Target, a YqcC-like domain-containing protein from Halomonadaceae (possibly a single domain of it): MTQYESLNVALTRLEAAMRAGDLWQSQALPEPAAFDSEQPFNADTMSLGQWLRYVLIPRLRSLMDGEHPLPSDASIAPAAEVYLQENKTSVRLPILEALRDVDNVLVNGELRSQEEQ

Starting design, a minibinder of 74 residues: MSEELKRKLAELKRLAEEDRIKAGRPDEGAEALIALIDNTENPSEEEQAALLAMVEYFIERLKRRARERRAAGR

Predicted starting complex, target first:
């Protein structure tokens, strides 16, 4: 499986996990200036759900579709864990697992093995 | 997607490319918005209006940056 194919799998899992936890459908489009943040994850202007849906996922899909180089130094899952600590485990855990897969594809070029899950 | 949004998106893409070349790096907000719109399937009328407002915000931001570069680099 190519890195792009692996990334597509990881992003599809992330979207499915967000939908199952009601973190996708509930996200309103942010105000225009929200995209102007200089903070990591646009944390001063966006919720984690908004950032994932409207910034991260579209950006990675655009890079895949254009066959552009992907970032190679990703630590999205550890950062996202901070923002998800008030969510139920049944919501939080599938999203974090999908984000760990995204990180692994970006850093190592492949999905995590079953043993690592 | 409406013809107005398509036209404005094309203008934004042109301005963002010019800005990236002149600044030596991408405008991250503009790039994120372009990626969002390119990956939005069948936006509602409400979503299209919101996206158009965002595009216009970044068009004006990039035009301002270009004017500032002209004034500084003449």
């Amino acid at each position: 499986m190519t890195q792009y194919e692996s990334l597509n799998v990881a992003l599809t899992r992330l979207e499915a996990a967000m939908r199952a936890g009601d973190l996708w459908q509930s996200q309103a489009l942010p105000e225009p200036a929200a995209f102007d943040s200089e903070q990591p994850f646009n944390a001063d202007t966006m919720s984690l759900g908004q950032w994932l849906r409207y910034v991260l996922i579209p950006r990675l899909r655009s890079l895949m579709d254009g066959e552009h180089p992907l970032p190679s130094d990703a630590s999205i899952a550890p950062a996202a864990e901070v923002y998800l600590q008030e969510n139920k485990t049944s919501v939080r855990l599938p999203i974090l697992e999908a984000l760990r897969d995204v990180d692994n594809v970006l850093v190592n070029g492949e999905l995590r093995s079953q043993e690592e899950q | 997607m409406s013809e107005e949004l398509k036209r404005k998106l094309a203008e934004l893409k042109r301005l963002a490319e010019e800005d990236r070349i002149k600044a030596g790096r991408p405008d991250e907000g503009a790039e994120a918005l372009i990626a969002l719109i390119d990956n939005t399937e069948n936006p509602s009328e409400e979503e299209q209006a919101a996206l158009l407002a965002m595009v216009e915000y970044f068009i004006e931001r990039l035009k301002r940056r270009a004017r500032e570069r002209r004034a500084a680099g003449r």

The site spans two stretches of the target. One comprises L29, P30 and D36 in loops and P32, A33 and F35 in a helix; the other comprises the helical residues Y54, V55, P58, R59, R61, S62 and D65. In the starting design, binder helix 3 lies along the first stretch through L51, M54, Y57, F58 and R61. Binder helix 2 meets the second stretch and target F35 through its own E28, A32, A35, L36 and N39.

All structures and outcomes described here are predictions from a structural model, plausible but untested by experiment. Each mutant is made from, and compared with, the best design so far, called the incumbent.

## Mutant 1: L51F

L51F, in binder helix 3, is predicted to boost binding and is carried forward. Both side chains rest against target L29, and the larger ring may cover this hydrophobic loop residue better. In helix 2, contact with target F35 passes from binder A32 to L36.

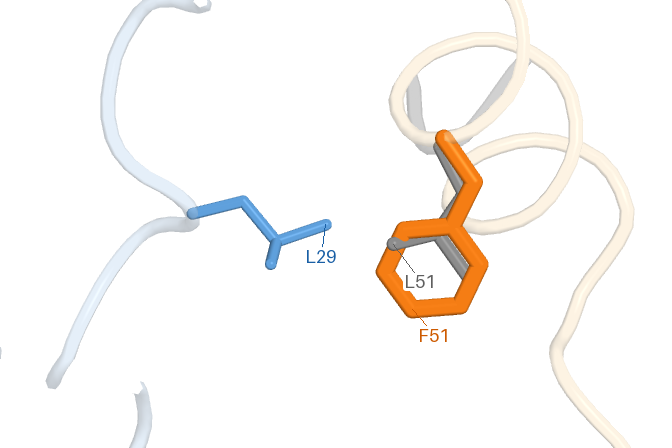
Binder L51F beside target L29, with the old side chain in gray, the new one in orange and the target in blue. In every panel, a dashed line is a polar contact in that particular model; only those that persist from model to model count as bonds in the text.

## Mutant 2: A32S

With A32S in helix 2, the modelled interaction gets stronger, and this mutant becomes the incumbent. Alanine only grazes target F35, Y54 and V55, whereas serine lies against target R59 and hydrogen-bonds to it. The hydroxyl probably helps by supplying a polar partner while adding little bulk.

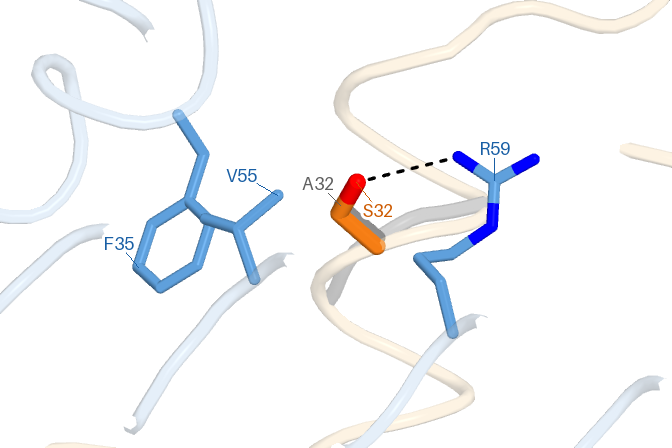
Binder A32S with target F35, V55 and R59.

## Mutant 3: S32E

S32E, at the same position, is predicted to be strongly deleterious, so serine stays. Glutamate touches target F35 and V55 and hydrogen-bonds to target N42, but gives up the bond to target R59, which binder A35 also leaves. Placing a carboxylate against hydrophobic side chains likely adds a desolvation cost.

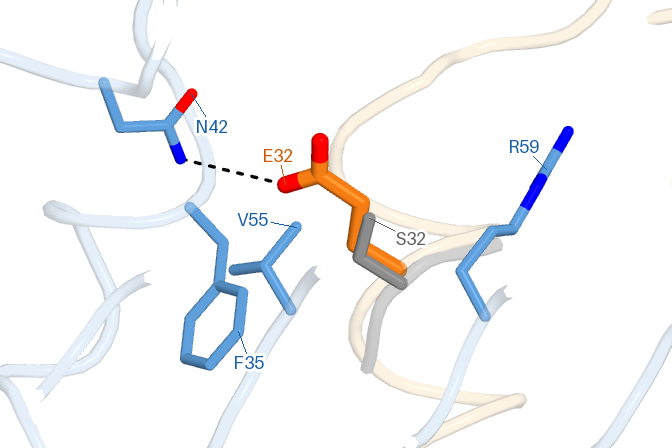
Binder S32E with target F35, N42, V55 and R59.

## Mutant 4: L33F

The helix 2 substitution L33F is expected to hurt considerably and is discarded. Neither side chain does more than brush target F35. Elsewhere, binder F51 separates from target L29 and binder F58 from target D36, while binder D27 approaches the like-charged D36. The ring may disturb how the helices sit without adding useful contact.

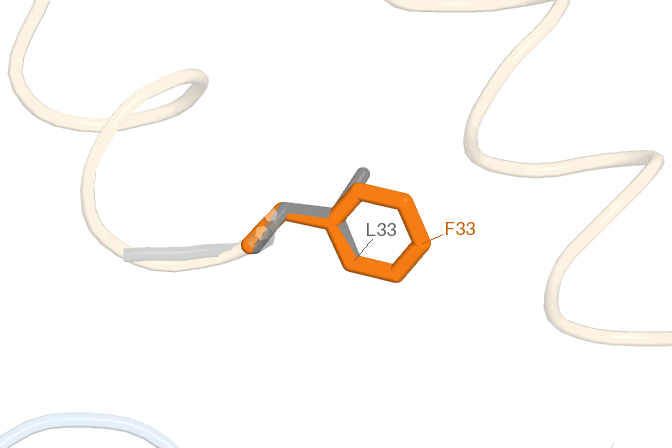
Binder L33F, with no target residue near enough to be drawn.

## Mutant 5: E47N

E47N, in helix 3, is predicted to diminish binding, and glutamate is retained. Both residues lie against target L29 and no other contact changes, so the contacts leave this result unexplained.

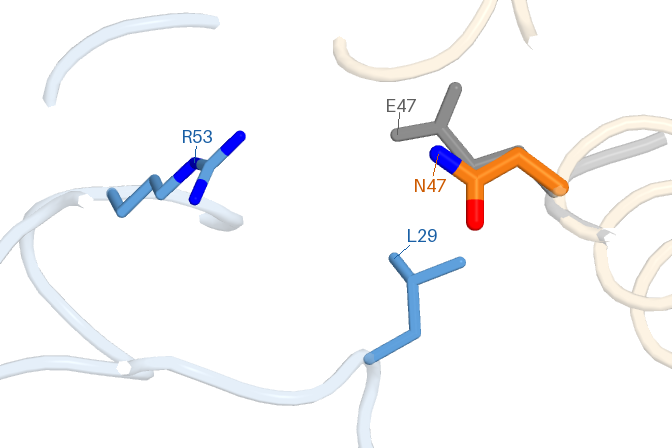
Binder E47N with target L29 and R53.

## Mutant 6: N39T

The N39T mutant is expected to be a stronger binder and replaces the incumbent. By this stage the helix 2 asparagine only skims target P58, R61, S62 and D65. Threonine settles against target R61 and S62, suggesting that its compact, branched shape fits here. Binder S32 loses some packing against target R59 but keeps its hydrogen bond.

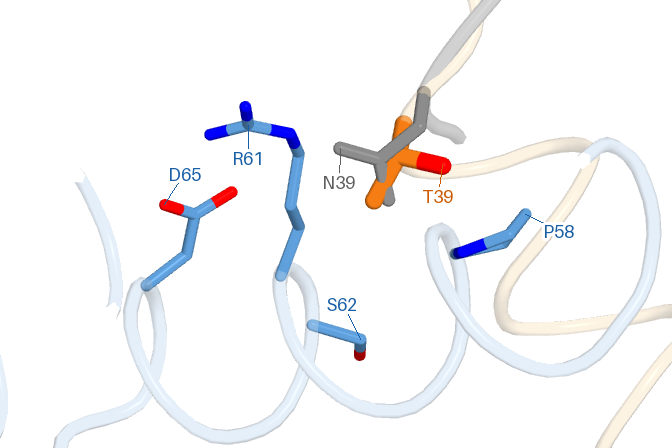
Binder N39T with target P58, R61, S62 and D65.

## Mutant 7: L36I

The modelled interaction gets much weaker with L36I, which is not kept. Leucine reaches from helix 2 to target F35, Y54 and P58; isoleucine exchanges P58 for target L29. Binder S32 loses its hydrogen bond to target R59, binder A35 its contact with that arginine, and binder T39 its contact with target R61. Branching nearer the backbone appears to shift the helix, although side-chain volume is unchanged.

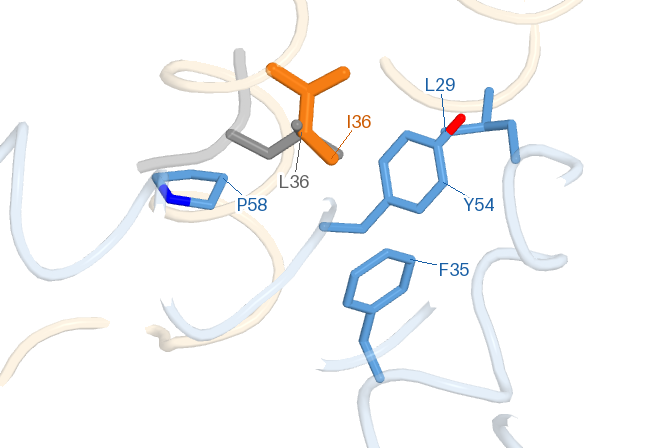
Binder L36I with target L29, F35, Y54 and P58.

## Mutant 8: S32H

S32H is expected to hurt, leaving serine in place. Histidine leans on target V55 instead of hydrogen-bonding to target R59, and binder A35 parts from target P58 and R59. As with glutamate, a larger residue seems to hold this part of helix 2 away from the arginine.

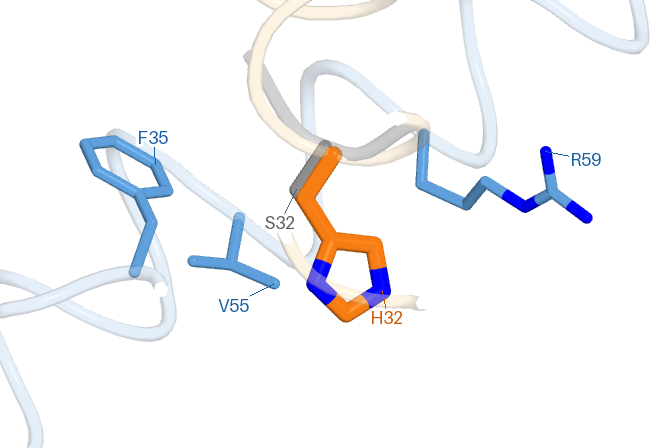
Binder S32H with target F35, V55 and R59.

## Mutant 9: T39L

T39L is predicted to diminish binding sharply, and the incumbent stands. Leucine preserves the helix 2 contacts with target R61 and S62 and adds target P58, so lost contacts cannot account for the result. A larger, wholly nonpolar side chain may suit this mostly polar patch poorly.

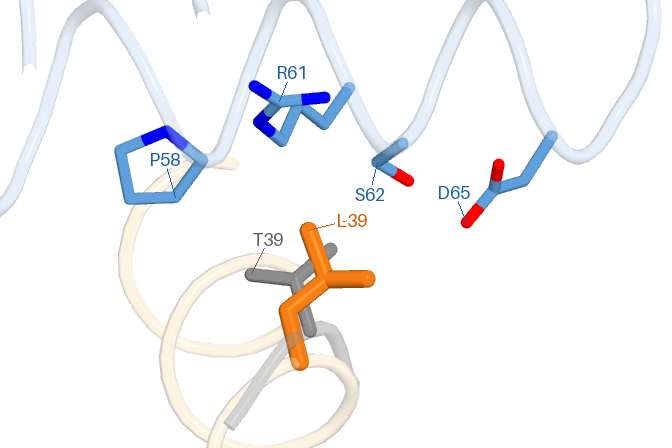
Binder T39L with target P58, R61, S62 and D65.

## Mutant 10: L33F with T39

L33F, now made in a binder carrying T39, is again predicted to be highly deleterious and is dropped. The ring still scarcely reaches target F35, and target D36 again loses binder F58 while binder D27 draws near. Binder L36 also leaves target F35, and binder E47 leaves target L29. The repetition supports the inference that this position cannot accommodate such bulk.

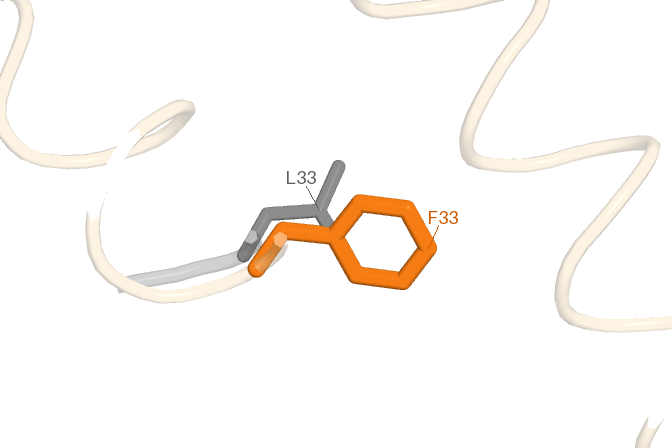
Binder L33F in the T39 background, with no target residue close enough to show.

## Mutant 11: A35W

The helix 2 mutant A35W is expected to be a far weaker binder and is set aside. Alanine fits against target P58 and R59, whereas the mutant cannot be placed reliably on the target, leaving its contacts unknown. The likeliest reading is that an indole has no room where a methyl group already meets the surface.

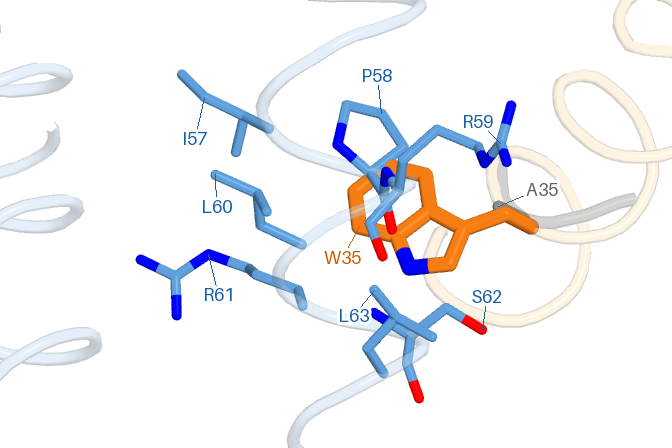
Binder A35W laid onto the incumbent's pose, with target residues I57 to L63.

## Mutant 12: R61K

R61K, in binder helix 3, is predicted to be beneficial and is adopted. Like arginine, lysine lies against target D36 and forms a salt bridge with it. The only new feature, binder D27 coming near the same aspartate, should be repulsive, so the contacts do not explain the gain.

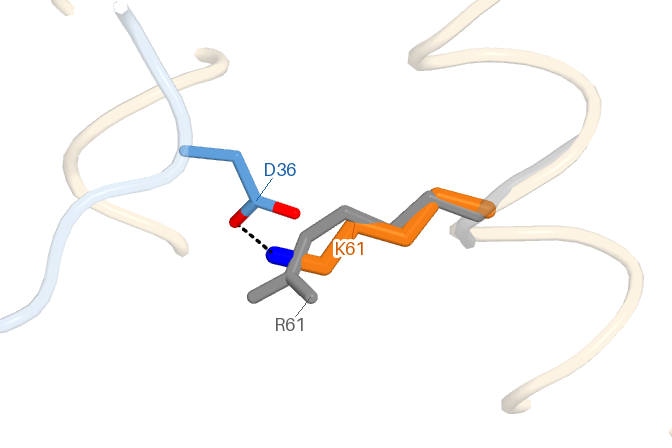
Binder R61K with target D36.

## Mutant 13: Y57K

With Y57K in helix 3, the modelled interaction gets weaker, so tyrosine remains. Lysine still touches target P32 and A33 but lacks tyrosine's packing and hydrogen bond with target D36, despite its complementary charge. New contacts of binder S32 with target F35 and binder F51 with target L29 apparently fail to compensate.

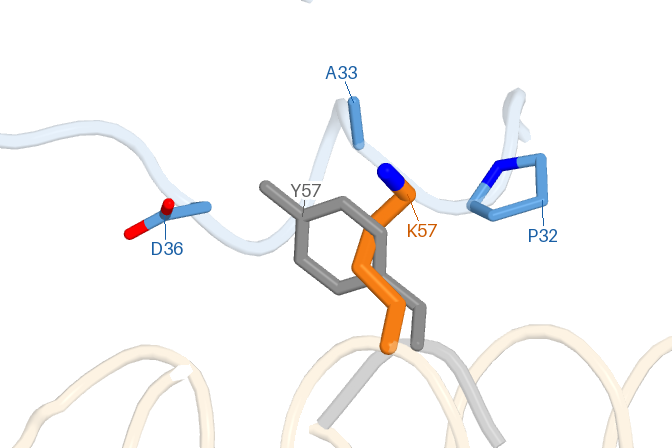
Binder Y57K with target P32, A33 and D36.

## Mutant 14: L33V

L33V is expected to help and joins the incumbent. Although smaller than leucine, valine makes fuller contact with target F35, and binder E28 gains a backbone hydrogen bond with target R59. Together with the phenylalanine mutants, this suggests that less bulk here lets helix 2 seat more closely.

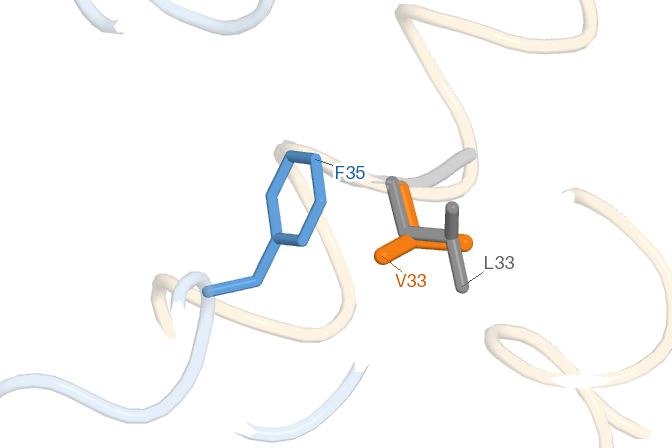
Binder L33V with target F35.

## Mutant 15: E31D

E31D, in helix 2, is predicted to be neutral and is not taken up. Both acidic side chains make only glancing contact with target R59, so shortening the residue probably has little interaction to disrupt.

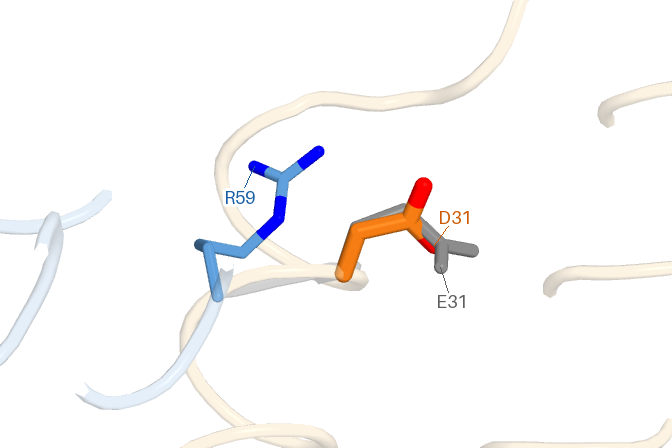
Binder E31D with target R59.

## Mutant 16: F58H

In helix 3, F58H is predicted to diminish binding greatly and is rejected. Phenylalanine covers target F35 and D36; histidine trades these contacts for a hydrogen bond to the backbone of target P32. Although binder S32 now reaches target F35, binder L36 leaves it, binder Y57 loses packing against target D36, and binder E28 loses its backbone bond with target R59. The polar ring seems a poor replacement within this hydrophobic cluster.

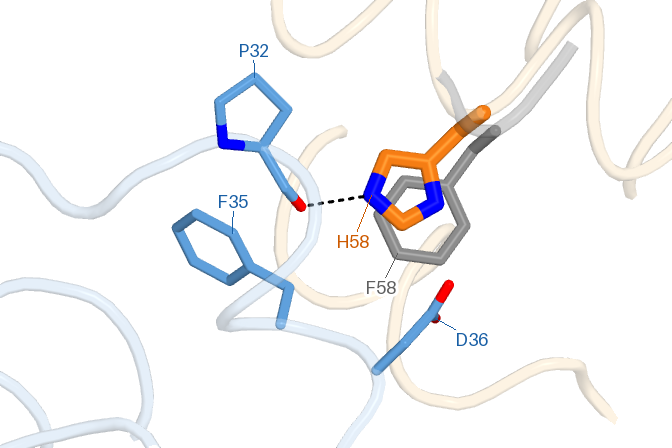
Binder F58H with target P32, F35 and D36.

## Mutant 17: A50P

A50P leaves the modelled interaction about the same, and alanine stays. Proline turns a marginal contact with target L29 into a closer one, and binder F51 regains that leucine too. Proline's usual cost to helix stability, here in helix 3, may offset the added packing.

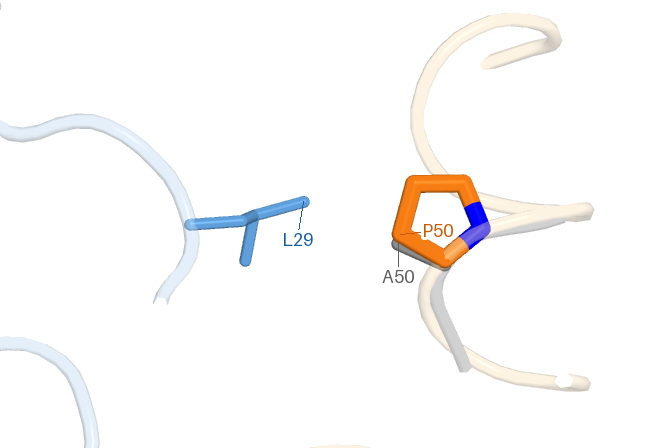
Binder A50P with target L29.

## Mutant 18: E31K

The charge reversal E31K is expected neither to help nor to hurt, and is not retained. Glutamate hardly meets target R59, while lysine lies against it and brings two positive charges together. Packing and repulsion may cancel, or this helix 2 position may simply matter little, as E31D also suggests.

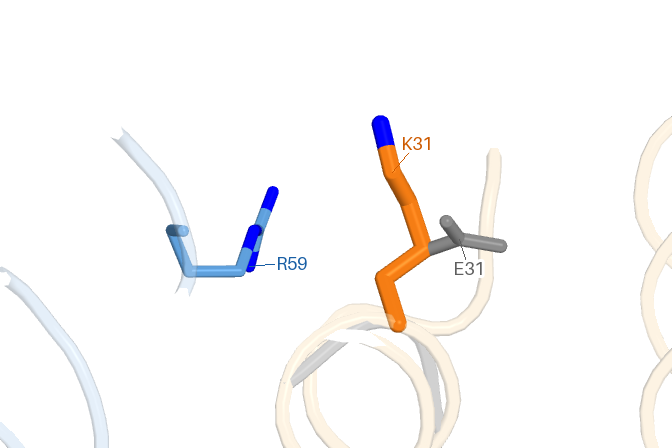
Binder E31K with target R59.

## Mutant 19: M54Q

M54Q, in helix 3, is predicted to be roughly neutral, so methionine is kept. Glutamine maintains contact with target P32 and F35 and hydrogen-bonds to the backbone of target P30. It gives up target L29, which binder F51 picks up. These exchanges appear to balance.

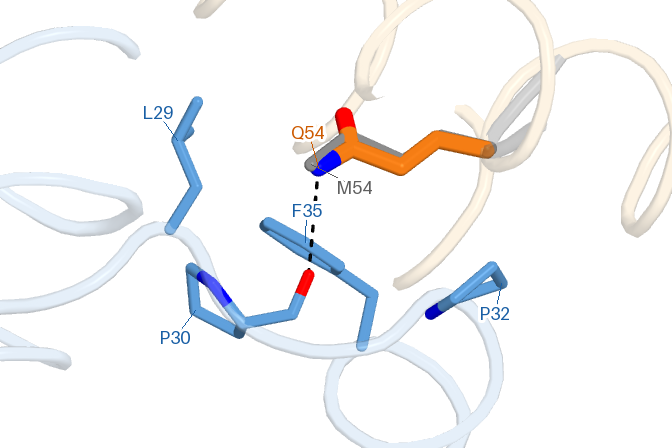
Binder M54Q with target L29, P30, P32 and F35.

## Overall design and target preferences

The best design combines A32S, L33V, N39T, L51F and R61K. It is expected to be a much stronger binder than the starting design, and its interface is predicted with confidence.

Final sequence: MSEELKRKLAELKRLAEEDRIKAGRPDEGAESVIALIDTTENPSEEEQAAFLAMVEYFIEKLKRRARERRAAGR

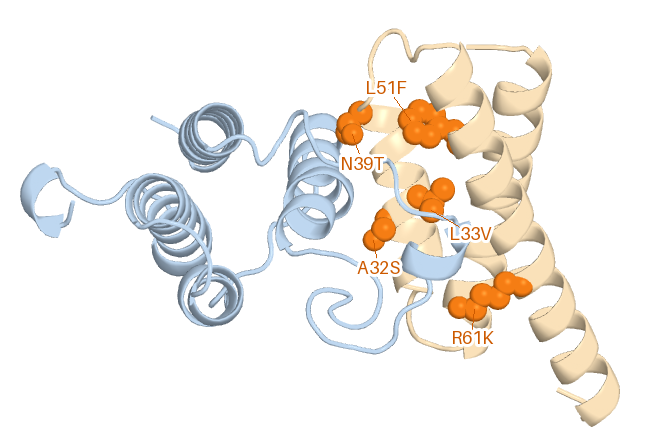
The final complex, with the target in pale blue, the binder in pale orange and side chains that differ from the start as orange spheres.

On binder helix 2, the predictions favor compact side chains: S32 to hydrogen-bond with target R59, valine at 33 against target F35, alanine at 35 against target P58 and R59, and threonine at 39 against target R61 and S62. Position 36 favors leucine over isoleucine to span target F35, Y54 and P58. Binder E28 adds a salt bridge to target R59, though no mutant tests it.

On helix 3, they favor phenylalanine at 58 over target F35, with tyrosine at 57 and lysine at 61 engaging target D36. Near target L29, they prefer glutamate to asparagine at 47 and phenylalanine to leucine at 51, although that ring's contact does not persist in the final model. Binder positions 31, 50 and 54 tolerate the substitutions tried.

The predictions disfavor larger residues at binder positions 32, 33, 35 and 39, and polar or charged replacements for the rings of Y57 and F58. A new contact or hydrogen bond is not expected to help if it comes at the cost of the fit around target F35, D36 and R59.